The target is the medium/long-chain acyl-CoA thioesterase YigI from Acidobacteriota: MPFEHKLNLRVARKHSDGVTVHFALRPEYLNLTGVLHGGVTASIADEAAWHAIENRFGYGARKSTTTEMKVNYLRPIGGKKVIARAYLLRAGATLCVSRVDIYDDRKNLSAIAIVTYMLL

The starting binder is a nanobody, numbered sequentially along its chain: QVQLVESGGGLVQAGGSLRLSCAVSGRTTSLASYGWFRQAPGKEREFVATITEIGGLTLYADSVKGRFTISRDTAKNMVFLQMNSLKIEDTALYYCAVFDPPPYTDDDEGEGKFYWGQGTQVTVSS

A model of the two together, with the target as the first chain:
């Protein structure tokens, strides 16, 4: 796993429909105004969606790759951590569709993503 | 609690258009997303399109991009699928769906709920 997946990220809860992931914020991820860079938010959404797929099939059971992601940024993210709740909405023969709801450390819904993975 | 009733299916010639409607009744949260799925005979149900209530974020299956448009009318509690340039392979039973996740809480015990309609048949002839 790349450094991003190994650093400051933990699967906090496994659900029947996905996972909850916690991501600790580091100062280098923030812009000049103390707000999380949108690219990091997108990376968190992608990682959380991947964990939802791995939880469904078993870690290491199927290779997969991100094919598309759309993110709606609802509010700026600051503070000490991000909580991402990933839902695996559909696990088809070749396509997985996930929704990721991203909360700040005050539990404010701050971004929503839809992420697709191709099963290889 | 949540009930979905699809309408607007029918027989149409290839290259034609149809608009599917889905009346949603019952309570959903503002976190809900809405979608369309389809199932052709002998095939598994497949994803077609989705739209989120918050932000209106849409995503389409590759097979329908550029031809189909999902939309949401919150005031009337309706979901639509505009289907243009229909092909024979679009023939299927089309299902409206709602995914309604719980808000996040500290105990993190909630799971999302899926609701499904009964489906409306779309048949595309040459």
């Amino acid at each position: 796993m790349p450094f991003e997946h190994k650093l400051n990220l933990r699967v906090a809860r496994k659900h029947s429909d996905g996972v909850t992931v916690h991501f600790a914020l580091r100062p280098e991820y923030l812009n000049l105004t103390g707000v999380l860079h949108g690219g990091v938010t997108a990376s968190i959404a992608d990682e959380a969606a991947w964990h939802a797929i791995e939880n469904r099939f078993g870690y290491g059971a199927r290779k997969s790759t991100t094919t598309e992601m759309k993110v709606n940024y609802l509010r700026p993210i600051g503070g000490k951590k991000v909580i991402a709740r990933a839902y695996l909405l559909r696990a088809g023969a070749t396509l997985c569709v996930s929704r990721v709801d991203i909360y700040d450390d005050r539990k404010n819904l701050s971004a929503i993503a839809i992420v697709t993975y191709m099963l290889l | 609690q949540v009930q979905l009733v699809e309408s607007g299916g029918g027989l149409v010639q290839a290259g034609g258009s149809l608009r599917l409607s889905c009346a949603v009744s019952g309570r959903t949260t503002s976190l809900a997303s809405y979608g369309w799925f389809r199932q052709a005979p002998g095939k598994e149900r497949e994803f077609v399109a989705t739209i989120t209530e918050i932000g209106g974020l849409t995503l389409y299956a590759d097979s329908v991009k550029g031809r189909f448009t999902i939309s949401r009318d919150t005031a009337k509690n309706m979901v639509f699928l505009q289907m243009n340039s229909l092909k024979i392979e679009d023939t299927a039973l089309y299902y409206c769906a709602v995914f309604d996740p719980p808000p996040y809480t500290d105990d993190d015990e909630g799971e999302g709920k899926f609701y499904w309609g009964q489906g409306t048949q779309v048949t595309v002839s040459s």

The site is mostly β-strand, with hydrophobic target residues (Y87, L89, V97, I112, I114) among charged ones (R13, E68, R90, R99, K107). The binder meets it with all three CDRs and part of its framework. All structures and binding outcomes here are computed predictions, with no assay behind them. Each trial alters the template, the best design so far.

## Trial 1: positions 104 and 112

With Y to F at position 104 and G to L at 112, both in CDR3, the binder is predicted to hold less tightly. F104 keeps the tyrosine's packing against target I83, Y103 and K107, and L112 adds a contact with target Y87. However, binder F99 loses target Y87 and R99, and binder L59 loses target T116. The leucine may displace F99.

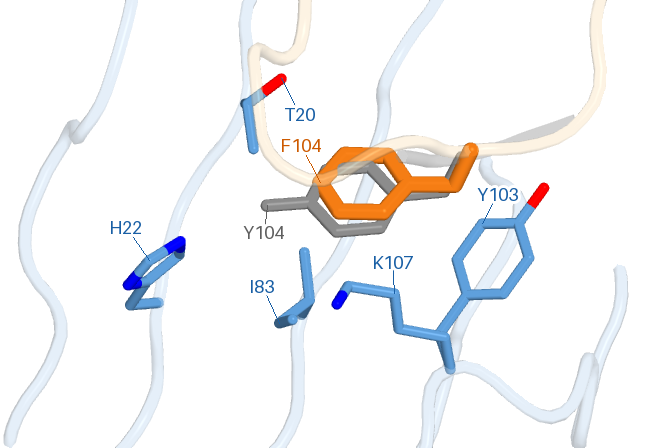
Y to F at position 104 near target I83, Y103 and K107, with the old side chain gray, the new one orange and the target blue. Throughout, dashed lines are the polar contacts of just the one model drawn; a bond that most other predictions lack is treated as absent in the text.

## Trial 2: positions 31, 101 and 110

The changes are L to W at position 31, P to V at 101 and G to W at 110. The modelled interaction is greatly weakened, with no reliable placement. In the template, L31 (CDR1) and G110 (CDR3) hydrogen-bond through their backbones to target R99 and R85 respectively, while P101 rests against target Y87 and R99. Two tryptophans may crowd these close approaches.

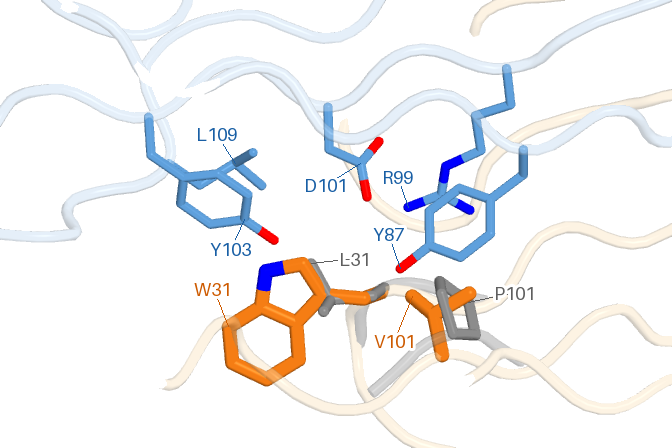
L to W at position 31 and P to V at 101, with target Y87, R99 and Y103.

## Trial 3: positions 31, 54 and 109

For L to E at position 31, I to L at 54 and E to D at 109, the computed verdict is sharply reduced binding. No dependable complex emerges. The template's I54, in CDR2, lies against target L74 and I112, while its E109 only grazes target R13. Those two changes are conservative, which casts suspicion on the new charge at 31.

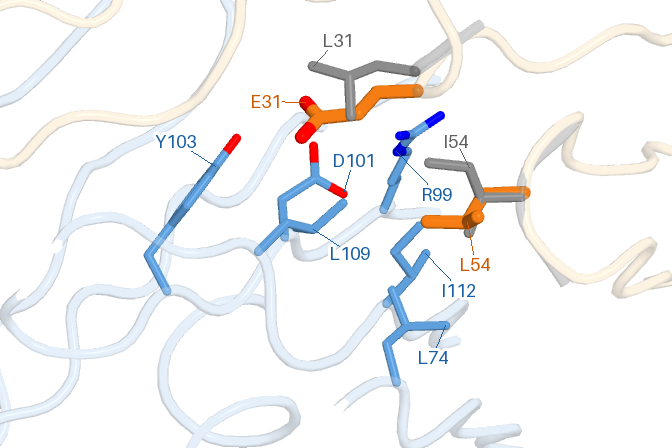
I to L at position 54 and L to E at 31, overlaid on the template's pose, with target L74, R99 and I112.

## Trial 4: positions 101 and 102

Relative to the template, P to D at position 101 with P to W at 102 is predicted to strongly disfavor complex formation. The binder's placement becomes uncertain. P101 packs against target Y87 and R99, and P102 only brushes target Y87 and Y103. Removing both prolines probably loosens CDR3.

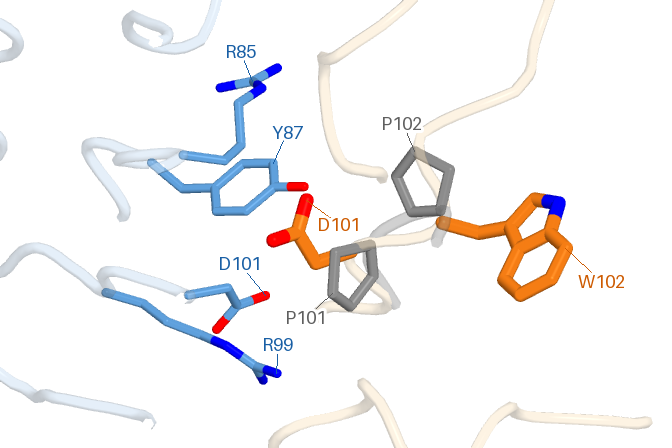
P to D at position 101 and P to W at 102, overlaid on the template's pose, with target Y87 and R99.

## Trial 5: positions 111 and 114

Changing E to T at position 111 and F to I at 114 compromises predicted affinity. The shorter T111 still touches target D17 but loses both of the glutamate's hydrogen bonds to target S16. I114 scarcely reaches target L89, where the phenyl ring packed. Both CDR3 positions appear to need reach.

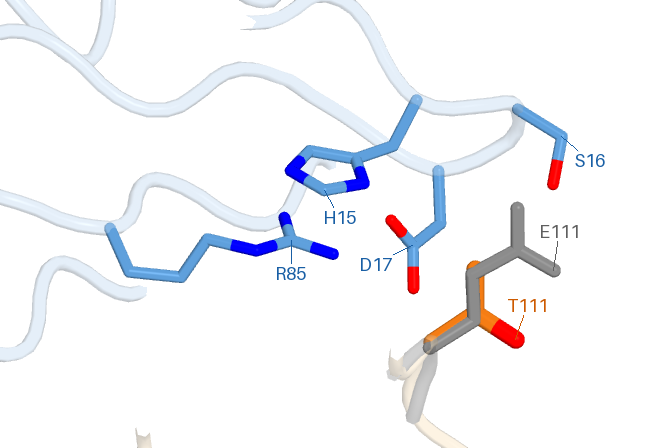
E to T at position 111, with target H15, S16 and D17.

## Trial 6: positions 99 and 104

Were the binder to take on F to L at position 99 and Y to D at 104, the expected result would be a large loss of binding. The model finds no convincing arrangement. Two CDR3 rings disappear, one from target Y87, L89 and R99, the other from target I83, Y103 and K107. Smaller side chains probably cover these surfaces poorly.

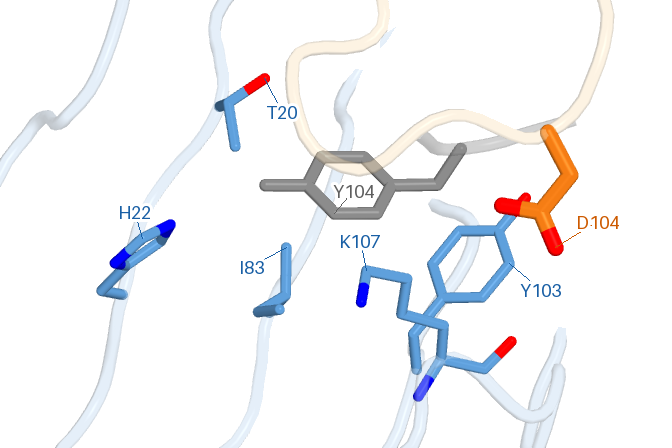
Y to D at position 104, overlaid on the template's pose, with target I83, Y103 and K107.

## Trial 7: positions 99 and 104

With F to H at position 99 and Y to H at 104, the binder is likely much looser in the model. H99 retains target Y87 and L89, losing only R99, whereas H104 keeps just a glancing contact with target Y103. Nearby, binder D106 stops packing against target K107, and binder D108 lets go of target R13. The damage seems to center on position 104.

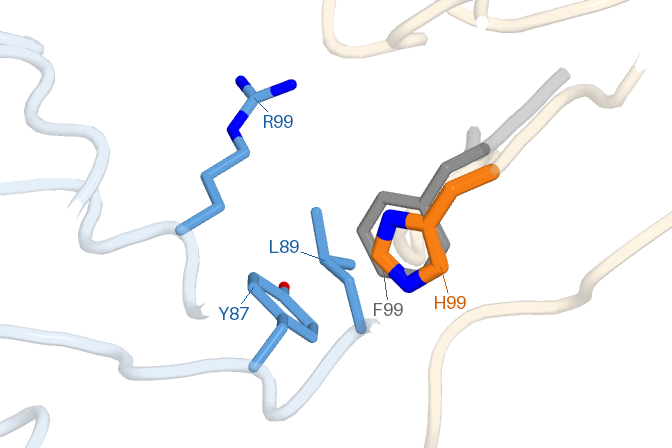
F to H at position 99, with target Y87, L89 and R99.

## Trial 8: positions 55, 111 and 112

In the variant with G to L at position 55, E to L at 111 and G to T at 112, the predicted interaction is severely weakened and its geometry unresolved. The template's G55 (CDR2) and G112 make backbone hydrogen bonds to target N72 and D17 respectively, and these may depend on glycine's small size. Leucine also cannot supply E111's side-chain bonds to target S16.

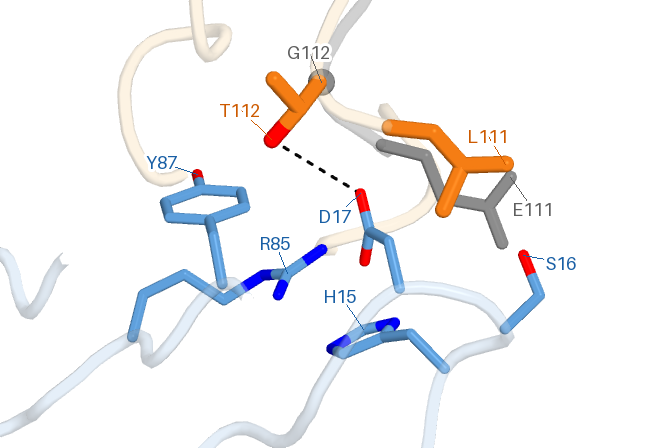
E to L at position 111 and G to T at 112, with target S16, D17 and Y87.

## Trial 9: positions 55 and 101

The predicted verdict on G to I at position 55 with P to T at 101 is greatly reduced binding. No trustworthy pose remains. A β-branched residue may distort the backbone that bonds to target N72, and threonine lacks the rigid ring that lay against target Y87 and R99.

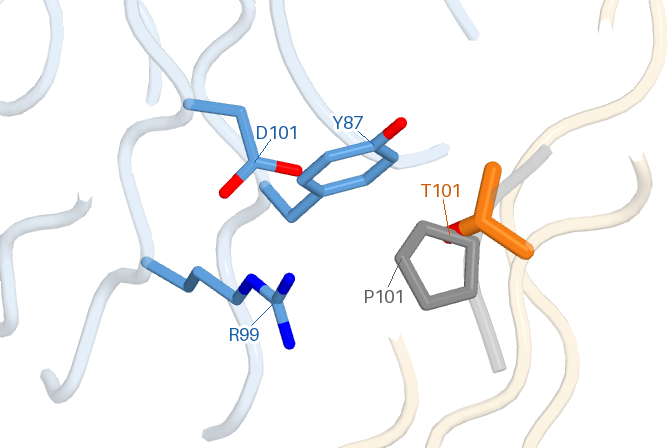
P to T at position 101, overlaid on the template's pose, with target Y87 and R99.

## Trial 10: positions 33 and 104

In the model, S to A at position 33 with Y to I at 104 seems to disfavor complex formation. A33, in CDR1, loses the serine's hydrogen bond to target R99. I104 still meets target Y103 and K107 but misses I83, and binder D106 no longer packs against K107. Isoleucine appears to fill only part of the tyrosine's place.

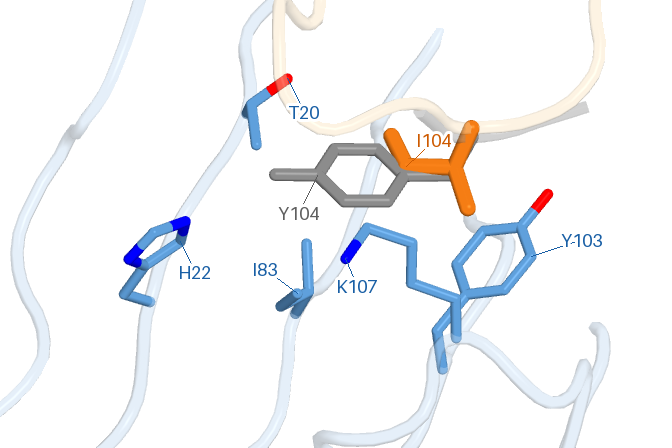
Y to I at position 104, with target I83, Y103 and K107.

## Trial 11: positions 55 and 104

Changing G to V at position 55 and Y to E at 104 heavily compromises computed affinity, leaving the pose in doubt. Valine again adds bulk where the binder bonds to target N72. Glutamate might complement target K107, but offers no ring for target I83 and Y103.

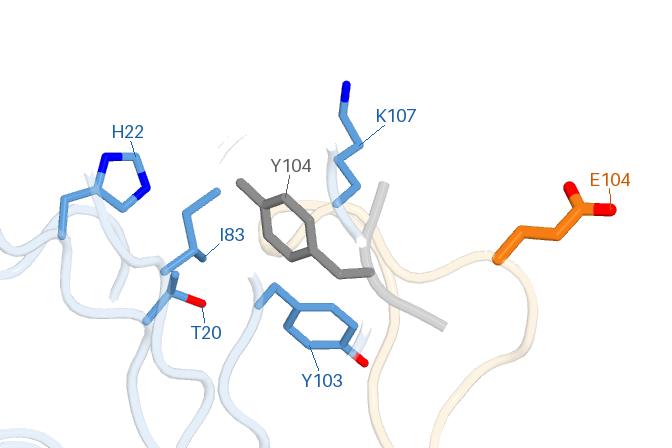
Y to E at position 104, overlaid on the template's pose, with target I83, Y103 and K107.

## Trial 12: positions 32, 109 and 112

Were the binder to adopt A to W at position 32, E to W at 109 and G to M at 112, a large loss of binding would be expected. It cannot be placed reliably. The template's A32 and E109 only skim target R99 and R13 respectively, and its G112 bonds to target D17. Light contact need not mean room for larger residues.

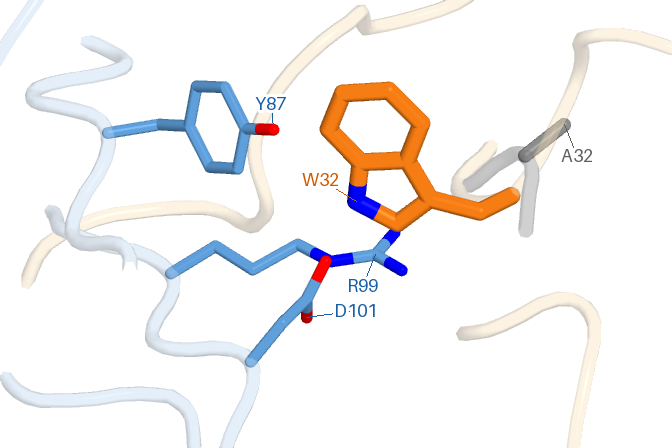
A to W at position 32, overlaid on the template's pose, with target Y87 and R99.

## Trial 13: positions 99 and 110

With F to I at position 99 and G to P at 110, the binder is predicted to be far looser, without a credible pose. Isoleucine removes the flat ring beside target Y87 and L89. Proline constrains the backbone that bonded to target R85. Either could be responsible.

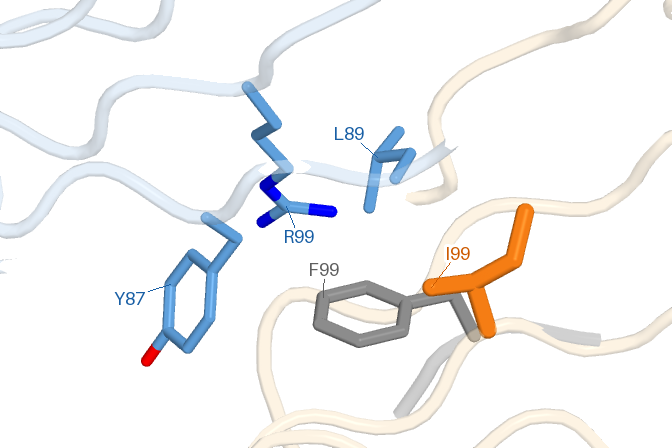
F to I at position 99, overlaid on the template's pose, with target Y87, L89 and R99.

## Trial 14: positions 50, 99 and 114

In the variant with T to I at position 50, F to H at 99 and F to R at 114, the predicted interaction is strengthened. I50, in CDR2, packs against target I114, which threonine hardly reached. H99 keeps target Y87 and L89 while giving up R99. Binder R114 preserves the packing on target L89 and adds a hydrogen bond to its backbone. Added hydrophobic contact and a new polar anchor plausibly help, though no change is tested alone. All three enter the template.

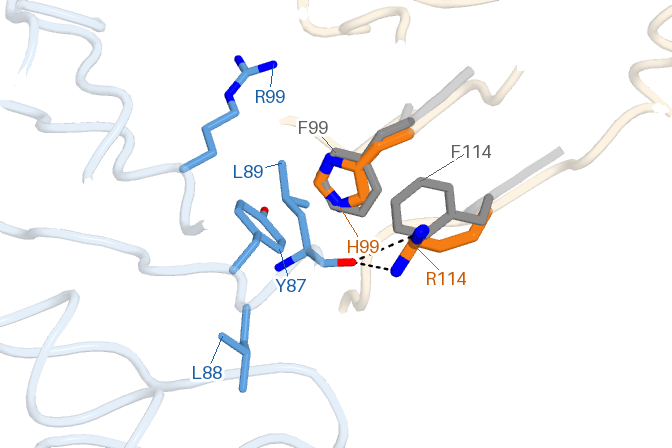
F to H at position 99 and F to R at 114, with target Y87, L88, L89 and R99.

## Trial 15: positions 54, 104 and 112

For I to V at position 54, Y to E at 104 and G to A at 112, the modelled verdict is much reduced binding. V54 retains target L74 and I112, and A112 keeps its bond to target D17 while adding contact with Y87. E104, however, merely grazes target K107. Binder D106 loses its packing on that lysine, and binder D108 loses hydrogen bonds to target R13 and T20. As in trial 7, the tyrosine appears to support the neighboring loop.

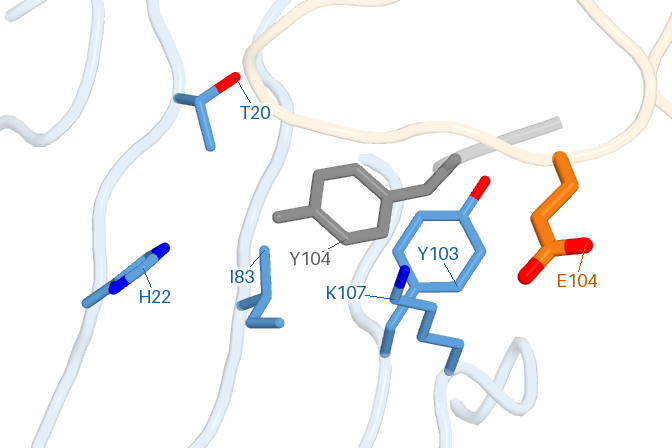
Y to E at position 104, with target T20, I83, Y103 and K107.

## Trial 16: positions 33 and 58

Relative to the template, S to G at position 33 with T to Q at 58 is predicted to favor complex formation. By now S33 only brushes target R99, as does its replacement. Q58, in CDR2, keeps the backbone hydrogen bond to target K70, and neighboring binder L57 gains target V71. These small differences do not fully explain the gain. Both changes are carried forward.

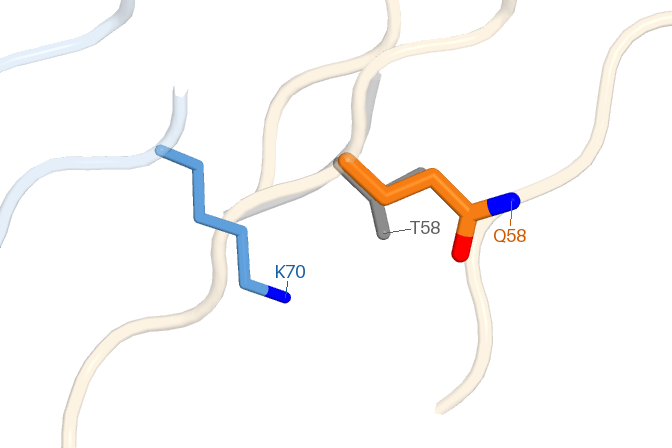
T to Q at position 58, with target K70.

## Trial 17: positions 31 and 99

Changing L to F at position 31 and H to F at 99 severely compromises predicted affinity, and no clear binding mode survives. The template's L31 bonds through its backbone to target R99, and its H99 lies against target Y87 and L89. Since the starting design accommodates F99, the bulkier residue at 31 is the likelier cause.

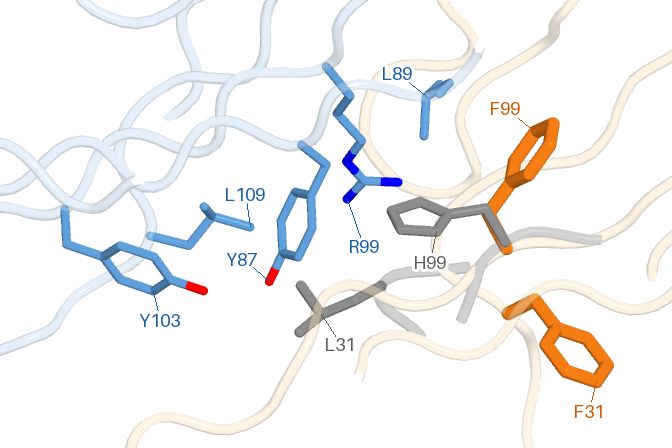
H to F at position 99 and L to F at 31, overlaid on the template's pose, with target Y87, L89 and R99.

## What the target favors

The best design comes from trial 16 and carries G33, I50, Q58, H99 and R114: QVQLVESGGGLVQAGGSLRLSCAVSGRTTSLAGYGWFRQAPGKEREFVAIITEIGGLQLYADSVKGRFTISRDTAKNMVFLQMNSLKIEDTALYYCAVHDPPPYTDDDEGEGKRYWGQGTQVTVSS

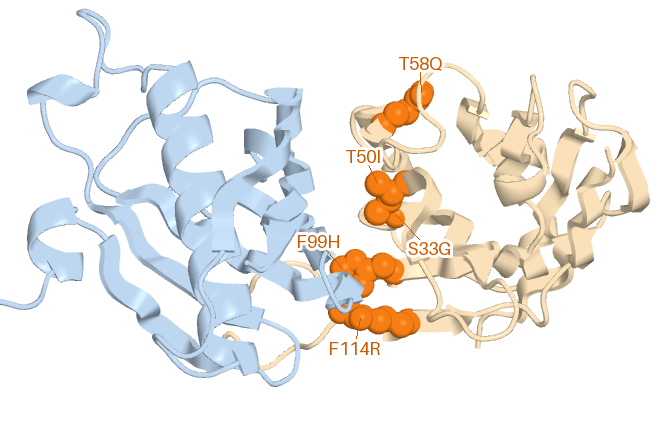
The whole final complex, with the target pale blue, the binder pale orange and side chains that differ from the start as orange spheres.

The predictions favor aliphatic binder residues at 50, 54, 57 and 59, covering the target surface around I112 and I114. In CDR3 they favor a flat ring at 99 and proline at 101 against target Y87, tyrosine at 104 against target I83, Y103 and K107, and long side chains at 111 and 114 that can hydrogen-bond to target S16 and the L89 backbone. Binder E44, K65 and D106 form salt bridges with target R90, E68 and K107 respectively, although these three positions are never varied.

The predictions argue against replacing the binder's L31, P101 or Y104, or its glycines at 55, 110 and 112, especially with bulky residues where the backbone meets the target. Every variant that does so fares worse, though always alongside other changes, so these cautions remain inferences.